# Design review: a minibinder against GlcG

The target was Glc operon protein GlcG from Gammaproteobacteria.

Target sequence: MDLDTATNMMQAAITAARANNQHIAICITDSHGELLCFSRMDDASLQAGVLAQTKAYTAARERQTTRQLASWAQETHKDMGYWNDGKFTGIAGGVPVFMDARCVGAIGVSGLSEMEDEALGIAAIAECGLATKGKMQETAA

Starting binder sequence: QMTVEEAKEELARRLRAQRRELRERAKNDPEARERLKRPLILAVVVVDEDGNEVLVVAILRGNKITVFEVDSRDRQ

Structure prediction before any mutation:
């Protein structure tokens, strides 16, 4: 994923958050989990900034949402420490980004509820015409 | 409890209703007019018939609704 695409995705998330008077931190990584861009909105906590980065890192490395990874860990009686990487998190809001069935990076969103963080990440990916995990359908409004 | 398919239909219905309300307000409210330029987003977590948690996200923008379902157990 190039920087222009990452910047557009970050702006899509920030624009959606502002429209709802929400305050987030957002991180976009490449397919290796390396930082491409990061923003922390005014009034988003410093911890939200940390979590946005670790969520994006985790999702890129595992090619899964952070919620999916946590679900597998719980199901197999493990915690995030079993991955032996202190930058891993199972907190929802990390979402992998695909183009032509290849992982091109990940987005991490923090500052909302876990469901809202993930949903906002998905919305930002869709706004940029990219794909993620799960099934997608379109219909007329 | 709703099924995944029922959740998709409910979120789409709520998005259409929210857009209708926003369009009515936009006749006299510049803030509502600006809000119409942005996507409307709703999400819900549903437990499916197999006990999996599925995040359902619906996004209304322009003339289309895009719906995602992300199953917690669907690994790559």
């Amino acid at each position: 994923m190039d920087l222009d695409t990452a910047t557009n995705m970050m702006q899509a998330a920030i624009t959606a958050a502002r429209a709802n008077n929400q305050h987030i931190a957002i991180c976009i990584t490449d397919s290796h989990g390396e930082l491409l861009c990061f923003s922390r909105m005014d009034d988003a906590s410093l911890q939200a900034g940390v979590l946005a980065q670790t969520k994006a890192y985790t999702a890129a490395r595992e090619r899964q949402t952070t919620r999916q990874l946590a679900s597998w860990a719980q199901e197999t009686h493990k915690d995030m420490g079993y991955w032996n990487d202190g930058k891993f998190t199972g907190i929802a809001g990390g979402v992998p980004v695909f183009m032509d069935a290849r992982c091109v990076g990940a987005i991490g969103v923090s500052g909302l509820s876990e469901m809202e963080d993930e949903a906002l990440g998905i919305a930002a990916i869709a706004e940029c015409g990219l794909a993620t995990k799960g099934k997608m359908q379109e219909t007329a409004a | 409890q709703m099924t995944v398919e029922e959740a998709k239909e409910e979120l789409a219905r709520r998005l259409r209703a929210q857009r209708r309300e926003l369009r009515e307000r936009a006749k006299n409210d510049p803030e509502a007019r600006e809000r119409l330029k942005r996507p409307l987003i709703l999400a819900v977590v549903v437990v499916d018939e197999d006990g999996n948690e599925v995040l359902v996200v619906a996004i209304l923008r322009g003339n289309k609704i895009t719906v995602f379902e992300v199953d917690s157990r669907d690994r790559q």

All structures and changes in binding were computational predictions, and none was confirmed by experiment.

## Candidate 1

The substitution was binder aspartate 71 to asparagine, at a strand position whose backbone hydrogen-bonded to target Gln68. The modelled interface was essentially unchanged, and the starting design stayed. The bond persisted, probably because it did not depend on the side chain.

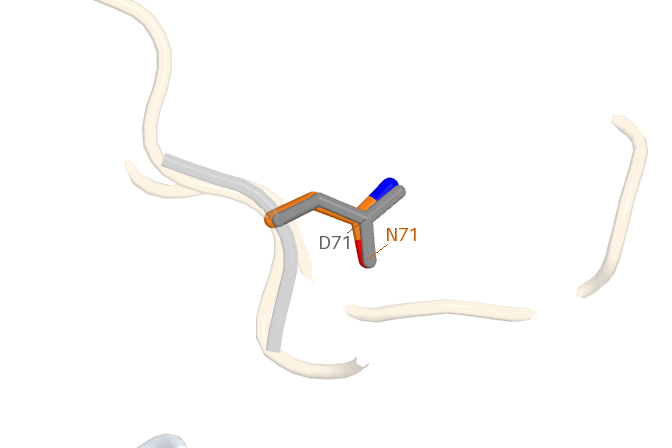
Aspartate 71 to asparagine, with the old side chain gray and the new one orange; target residues, blue in close-ups, were too distant to draw. Here and below, any dashes link polar atoms that lie close in one sampled model; the text follows the consensus of the predictions, so the two can differ.

## Candidate 2

Glutamate 69 to glutamine came with glutamine 76 to tryptophan. Binder Glu69 had paired backbones with target Lys135, while the binder's terminal Gln76 grazed target Lys133. The candidate was predicted to bind worse and was dropped. The pairing survived and the tryptophan reached target Gln64, Leu69 and Trp72, but binder Glu53 lost its backbone bond to target Arg67. Accommodating the bulky ring may have shifted the binder, though neither substitution was tested alone.

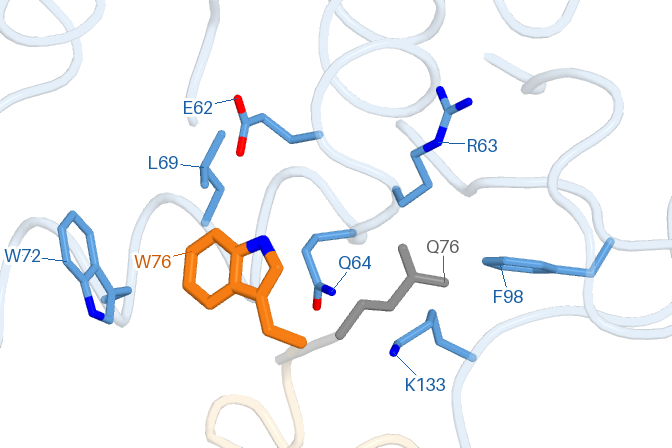
Glutamine 76 to tryptophan, with target residues including Gln64, Leu69, Trp72 and Lys133.

## Candidate 3

Proline 39 to methionine altered a binder loop residue that only brushed target Glu127. The modelled interface improved greatly, making this the best design so far. The methionine lay against target Ala12, Ala123 and Glu127. Its long, flexible, nonpolar side chain probably covered an alanine-rich helical surface beyond proline's reach.

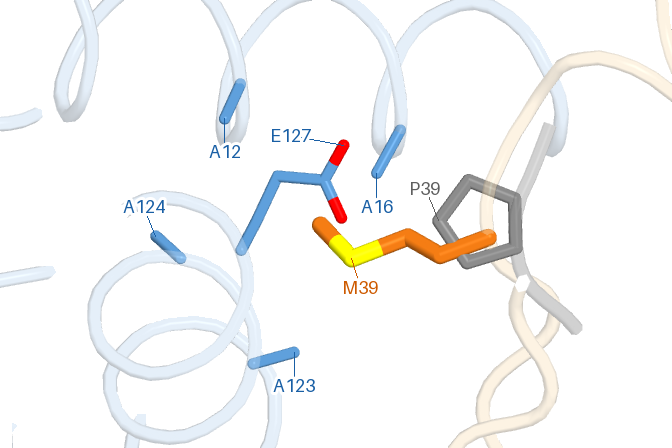
Proline 39 to methionine, with target Ala12, Ala16, Ala123, Ala124 and Glu127.

## Candidate 4

Serine 72 to aspartate changed a binder loop residue in marginal contact with target Arg67, Gln68 and Ser71. Predicted binding was far worse, and the serine stayed. The binder could not be placed reliably on the target, so no contacts were available to explain the loss.

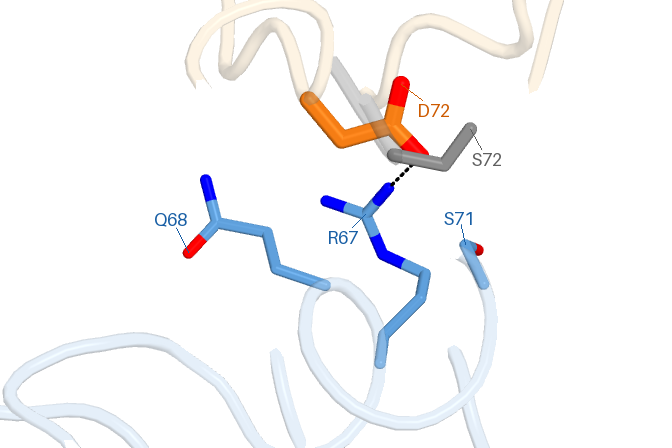
Serine 72 to aspartate, with target Arg67, Gln68 and Ser71.

## Candidate 5

Arginine 35 to lysine was paired with valine 70 to isoleucine. Binder Arg35, in the second helix, had skimmed target Ala19 and Asn20, and the valine's backbone bonded to target Arg67. The modelled interface held level, and neither was kept. The lysine rested on target Ala19, while the isoleucine retained the bond and reached target Ile122, apparently to little net effect.

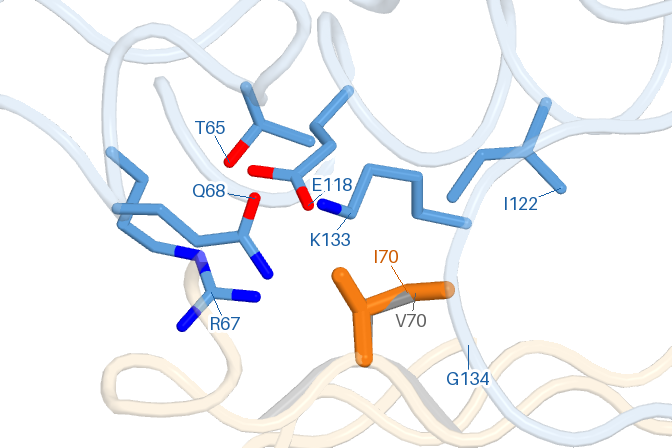
Valine 70 to isoleucine, with target residues including Arg67, Glu118 and Ile122.

## Candidate 6

Aspartate 71 to proline revisited the binder position whose backbone bonded to target Gln68. Predicted binding was about the same, so the aspartate remained. Proline preserved that bond. Binder Asp74 exchanged its own backbone bond to target Gln68 for a salt bridge with target Lys133, possibly an even trade.

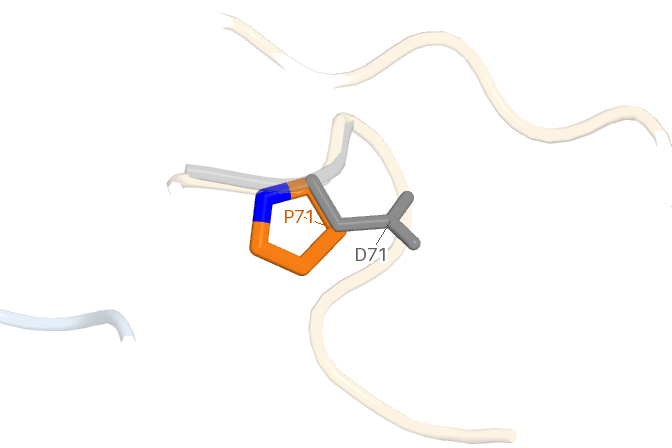
Aspartate 71 to proline, with no target residue near enough to draw.

## Candidate 7

Alanine 17 to glutamate accompanied valine 67 to phenylalanine. Binder Ala17 had no stable target contact, and the valine paired backbones with target Gln137. This candidate was predicted to bind comparably and was not adopted. The glutamate stayed unengaged, while the ring lay over target Gln137 and Thr139 with the pairing intact. That added contact, and gains at binder Arg35 and Arg75, brought no evident benefit.

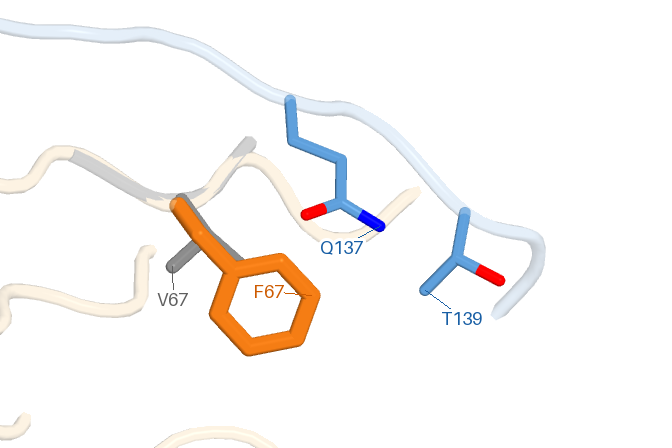
Valine 67 to phenylalanine, with target Gln137 and Thr139.

## Candidate 8

Arginine 38 to alanine was combined with alanine 43 to proline. Binder Arg38, in a loop, had leaned on target Thr15, and binder Ala43, in the first strand, on target Met115. The modelled interface improved, and both joined Met39 in the best design so far.

The new alanine only grazed the target, but the proline contacted target Met115, Glu116 and Ala119, and binder Ile41 gained target Ala119 and Leu120. The compact ring may have seated the strand more snugly against this helix, although removing the arginine could also have contributed.

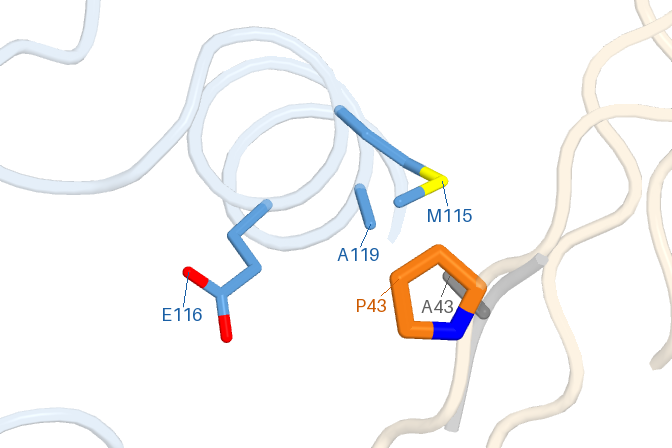
Alanine 43 to proline, with target Met115, Glu116 and Ala119.

## Candidate 9

Arginine 33 to alanine shortened a residue in the binder's second helix that had no lasting target contact. Predicted binding hardly moved, and the substitution was left out. The alanine made no steady contact either, suggesting that the position lay outside the interface.

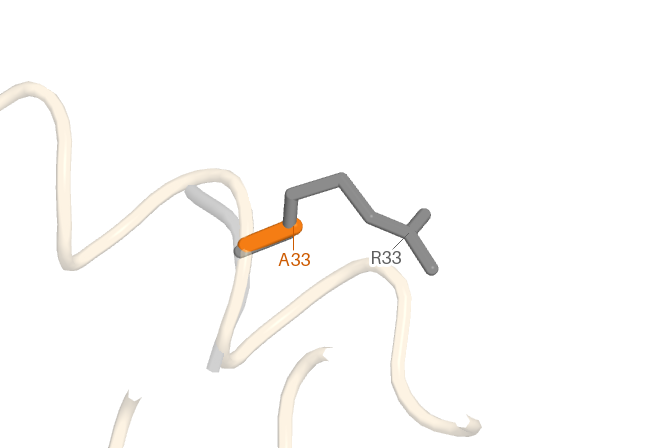
Arginine 33 to alanine, with no target residue close enough to show.

## Candidate 10

Arginine 35 to lysine and valine 70 to isoleucine returned on the updated binder. The arginine now bonded to the backbone of target Ala19, and the valine's backbone to target Arg67. Again the modelled interface was comparable, and neither was retained. The isoleucine added target Ile122, the lysine touched target Ala19 without the hydrogen bond, and binder Pro43 lost target Glu116. Small gains and losses may have cancelled.

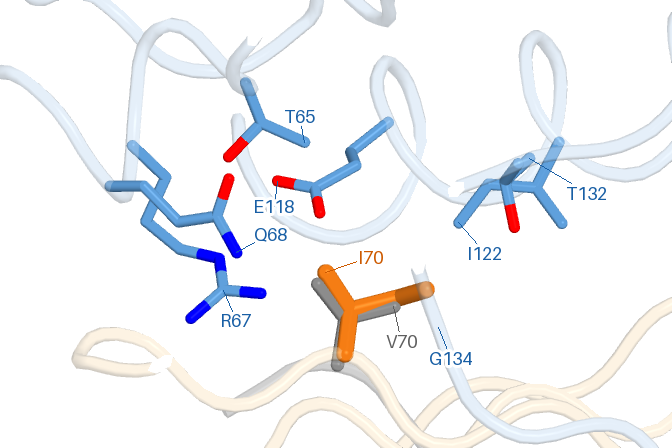
Valine 70 to isoleucine, with target residues including Arg67, Ile122 and Thr132.

## Candidate 11

Valine 70 to isoleucine came with serine 72 to aspartate. The valine's backbone had bonded to target Arg67, and the serine lightly touched target Arg67, Gln68 and Ser71. Predicted binding stayed level, so the pair was set aside. The isoleucine again reached target Ile122, the aspartate hydrogen-bonded to target Ser71, and binder Arg75 traded target Gln64 for a salt bridge with target Glu75. The aspartate's penalty in candidate 4 therefore seemed to depend on the surrounding sequence.

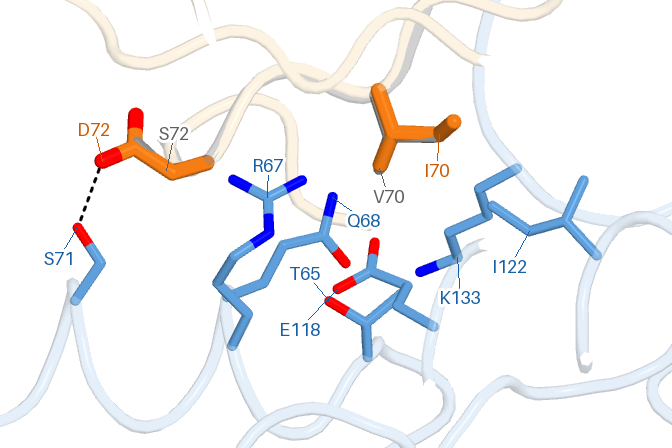
Valine 70 to isoleucine and serine 72 to aspartate, with target residues including Arg67, Ser71 and Ile122.

## Candidate 12

Glutamate 69 to aspartate and aspartate 71 to glutamate swapped acids in the binder's third strand, where their backbones had bonded to target Lys135 and Gln68, respectively. The modelled interface deteriorated sharply, and the swap was rejected.

Position 71 kept its bond, but position 69 disengaged, and binder Lys8, Arg16 and Asn63 lost their bonds to target Gln137, Ala140 and Ala141. Aspartate generally suits strands poorly and may have loosened the pairing from position 69, although its effect was not isolated.

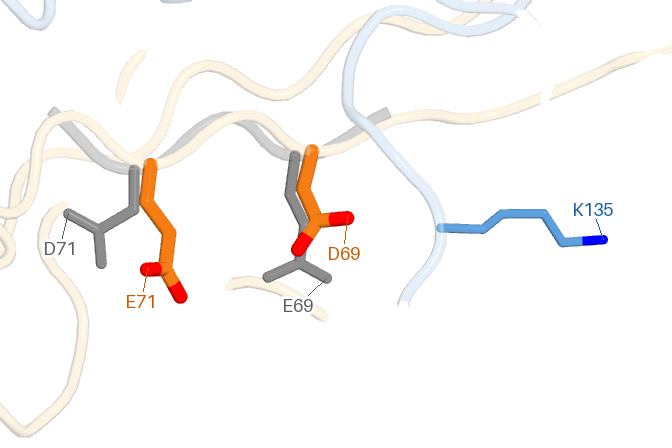
Glutamate 69 to aspartate and aspartate 71 to glutamate, with target Lys135.

## Candidate 13

Isoleucine 41 to valine trimmed a binder side chain lying against target Ala119, Leu120 and Ala123. The candidate was predicted to bind about as well, and the isoleucine stayed. Valine gave up the leucine but still covered both alanines, which apparently sufficed amid small contact shifts in the preceding binder loop.

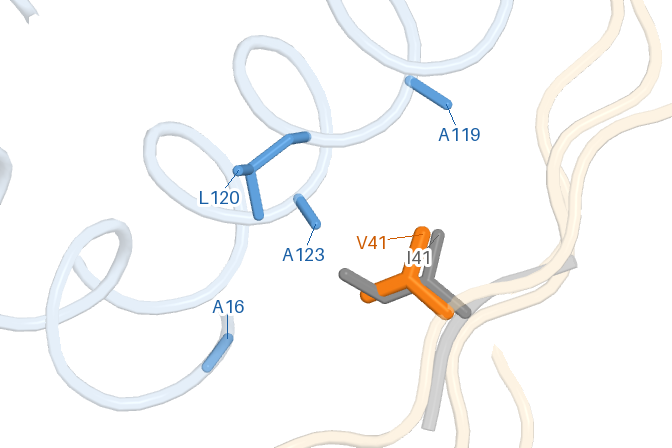
Isoleucine 41 to valine, with target Ala16, Ala119, Leu120 and Ala123.

## Candidate 14

Methionine 39 to proline was joined by phenylalanine 68 to histidine. The methionine had contacted target Ala123 and Glu127, and the phenylalanine nestled among target Ile122, Ala126, Thr132 and Met136. Predicted binding became far worse, and both were discarded. The proline merely brushed target Ala16, and the histidine retained only target Ile122. Candidate 3 suggested that the reversion was costly, and a polar ring in a largely nonpolar pocket may have added to the loss.

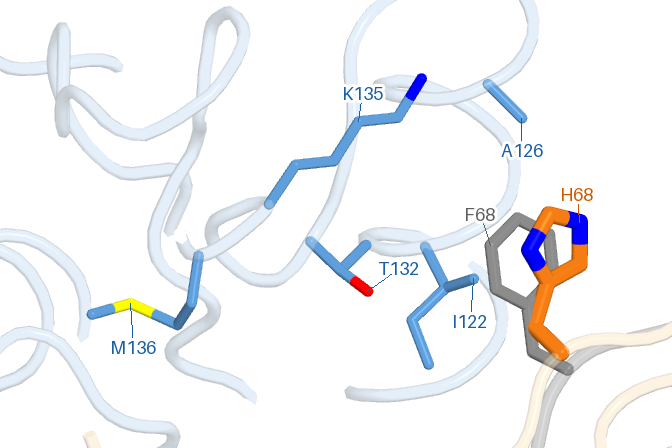
Phenylalanine 68 to histidine, with target Ile122, Ala126, Thr132, Lys135 and Met136.

## Candidate 15

Aspartate 71 to proline was repeated on the current binder, where this backbone still bonded to target Gln68. The modelled interface showed no clear change, and proline was not adopted. The bond survived, while binder Asp74 again lost its own bond to target Gln68, which appeared dispensable.

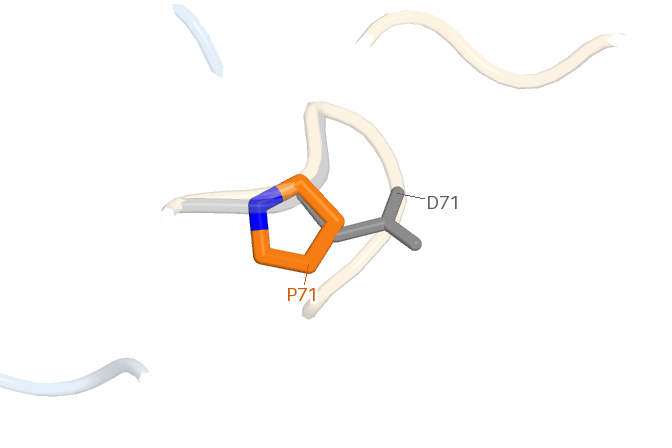
Aspartate 71 to proline, with no target residue within drawing distance.

## Candidate 16

Arginine 35 to isoleucine accompanied valine 67 to asparagine. The old residues had bonded to the backbones of target Ala19 and Gln137, respectively. The modelled interface deteriorated, and neither was carried forward.

The isoleucine touched target Ala19, but the asparagine lost steady contact. Binder Lys8, Arg16 and Asn63 shed the same bonds as in candidate 12, and new salt bridges from binder Asp74 and Arg75 did not compensate. Asparagine, a poorer strand former than valine or phenylalanine, was the likelier cause, though it was not tested alone.

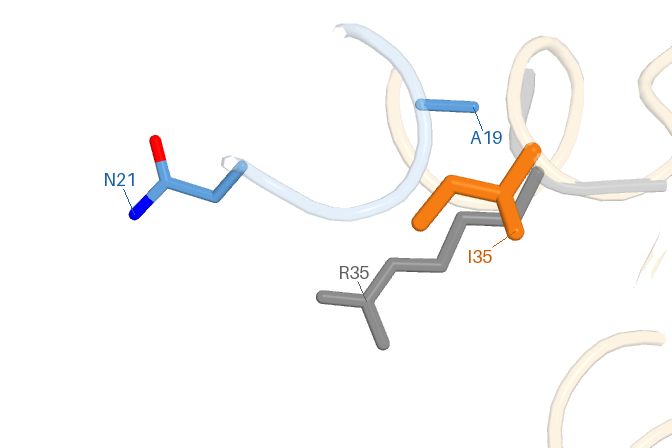
Arginine 35 to isoleucine, with target Ala19 and Asn21.

## Candidate 17

Arginine 61 to lysine altered a residue in the binder's second strand that formed a salt bridge with target Glu127. Predicted binding was similar, and the arginine remained. Lysine preserved the bridge, suggesting that either positive side chain served, although binder Arg75 lost its bond to target Gln64.

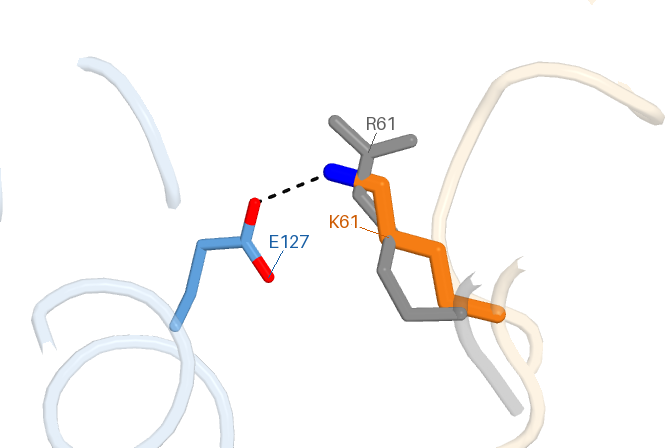
Arginine 61 to lysine, with target Glu127.

## Candidate 18

Isoleucine 41 to threonine came with glutamate 53 to arginine. The isoleucine had covered target Ala119, Leu120 and Ala123, whereas the glutamate scarcely reached target Arg67. This candidate was predicted to bind worse and was dropped. The threonine only skimmed the two alanines, the arginine stayed peripheral, and contacts elsewhere were both gained and lost. Because the similarly sized valine was tolerated, threonine's polarity was a plausible cause, though repulsion between binder Arg53 and target Arg67 was also possible.

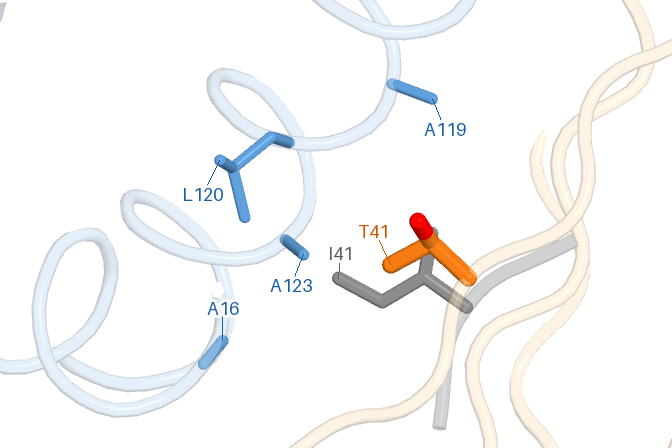
Isoleucine 41 to threonine, with target Ala16, Ala119, Leu120 and Ala123.

## Candidate 19

Lysine 8 to glutamine was paired with isoleucine 59 to phenylalanine. From the binder's first helix, Lys8 had hydrogen-bonded to target Gln137, while Ile59 in its second strand contacted target Ala123. The modelled interface deteriorated, and the pair was rejected. The glutamine lost the bond, the ring added target Ala126, and binder Ile41 lost target Ala119. The missing bond, crowding by the ring, or both could have been responsible.

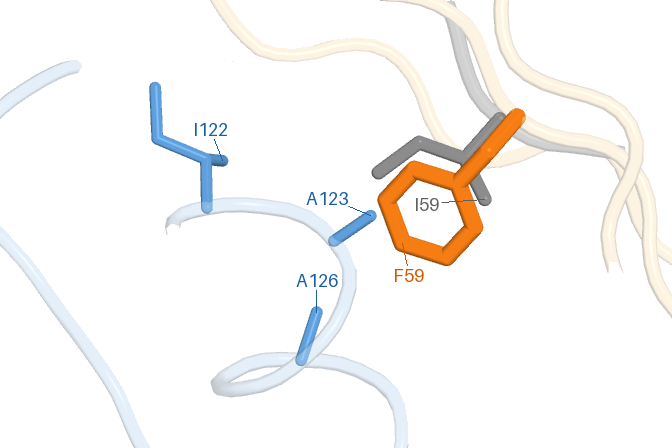
Isoleucine 59 to phenylalanine, with target Ile122, Ala123 and Ala126.

## The best design and what the predictions favored

Candidate 8 was the best overall, carrying proline 39 to methionine, arginine 38 to alanine and alanine 43 to proline. It was predicted to bind far better than the start, with a confidently modelled interface.

Final binder sequence: QMTVEEAKEELARRLRAQRRELRERAKNDPEARERLKAMLILPVVVVDEDGNEVLVVAILRGNKITVFEVDSRDRQ

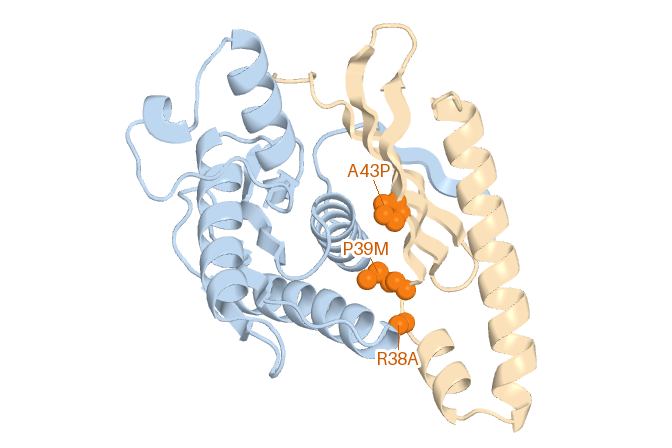
The final complex, with the target pale blue, the binder pale orange and side chains that differed from the start as orange spheres.

The predictions favored nonpolar coverage of the target helix from Met115 to Glu127. On the binder, methionine at 39 had the clearest support, isoleucine or valine suited 41, and Pro43 helped together with Ala38. Binder Val45, Leu55, Val57 and Ile59 completed this surface, Phe68 filled the pocket beside target Ile122 and Met136, and either arginine or lysine at binder position 61 matched target Glu127.

They also favored intact backbone pairing between binder residues 63 to 69 and target Lys135 to Ala141, supported by binder Lys8 and Arg16. Strand-compatible residues suited this edge of the binder: valine or phenylalanine at 67 and glutamate at 69. Binder positions 33, 70 and 71 tolerated some variation without benefit, and extra contacts alone did not ensure better predicted binding.

The binder substitutions to avoid, judging from paired changes, were poor strand formers at 67 and 69, polar residues at 41 and 68, and possibly glutamine at 8 or bulky rings at 59 and 76. Aspartate at 72 remained a risk that depended on context.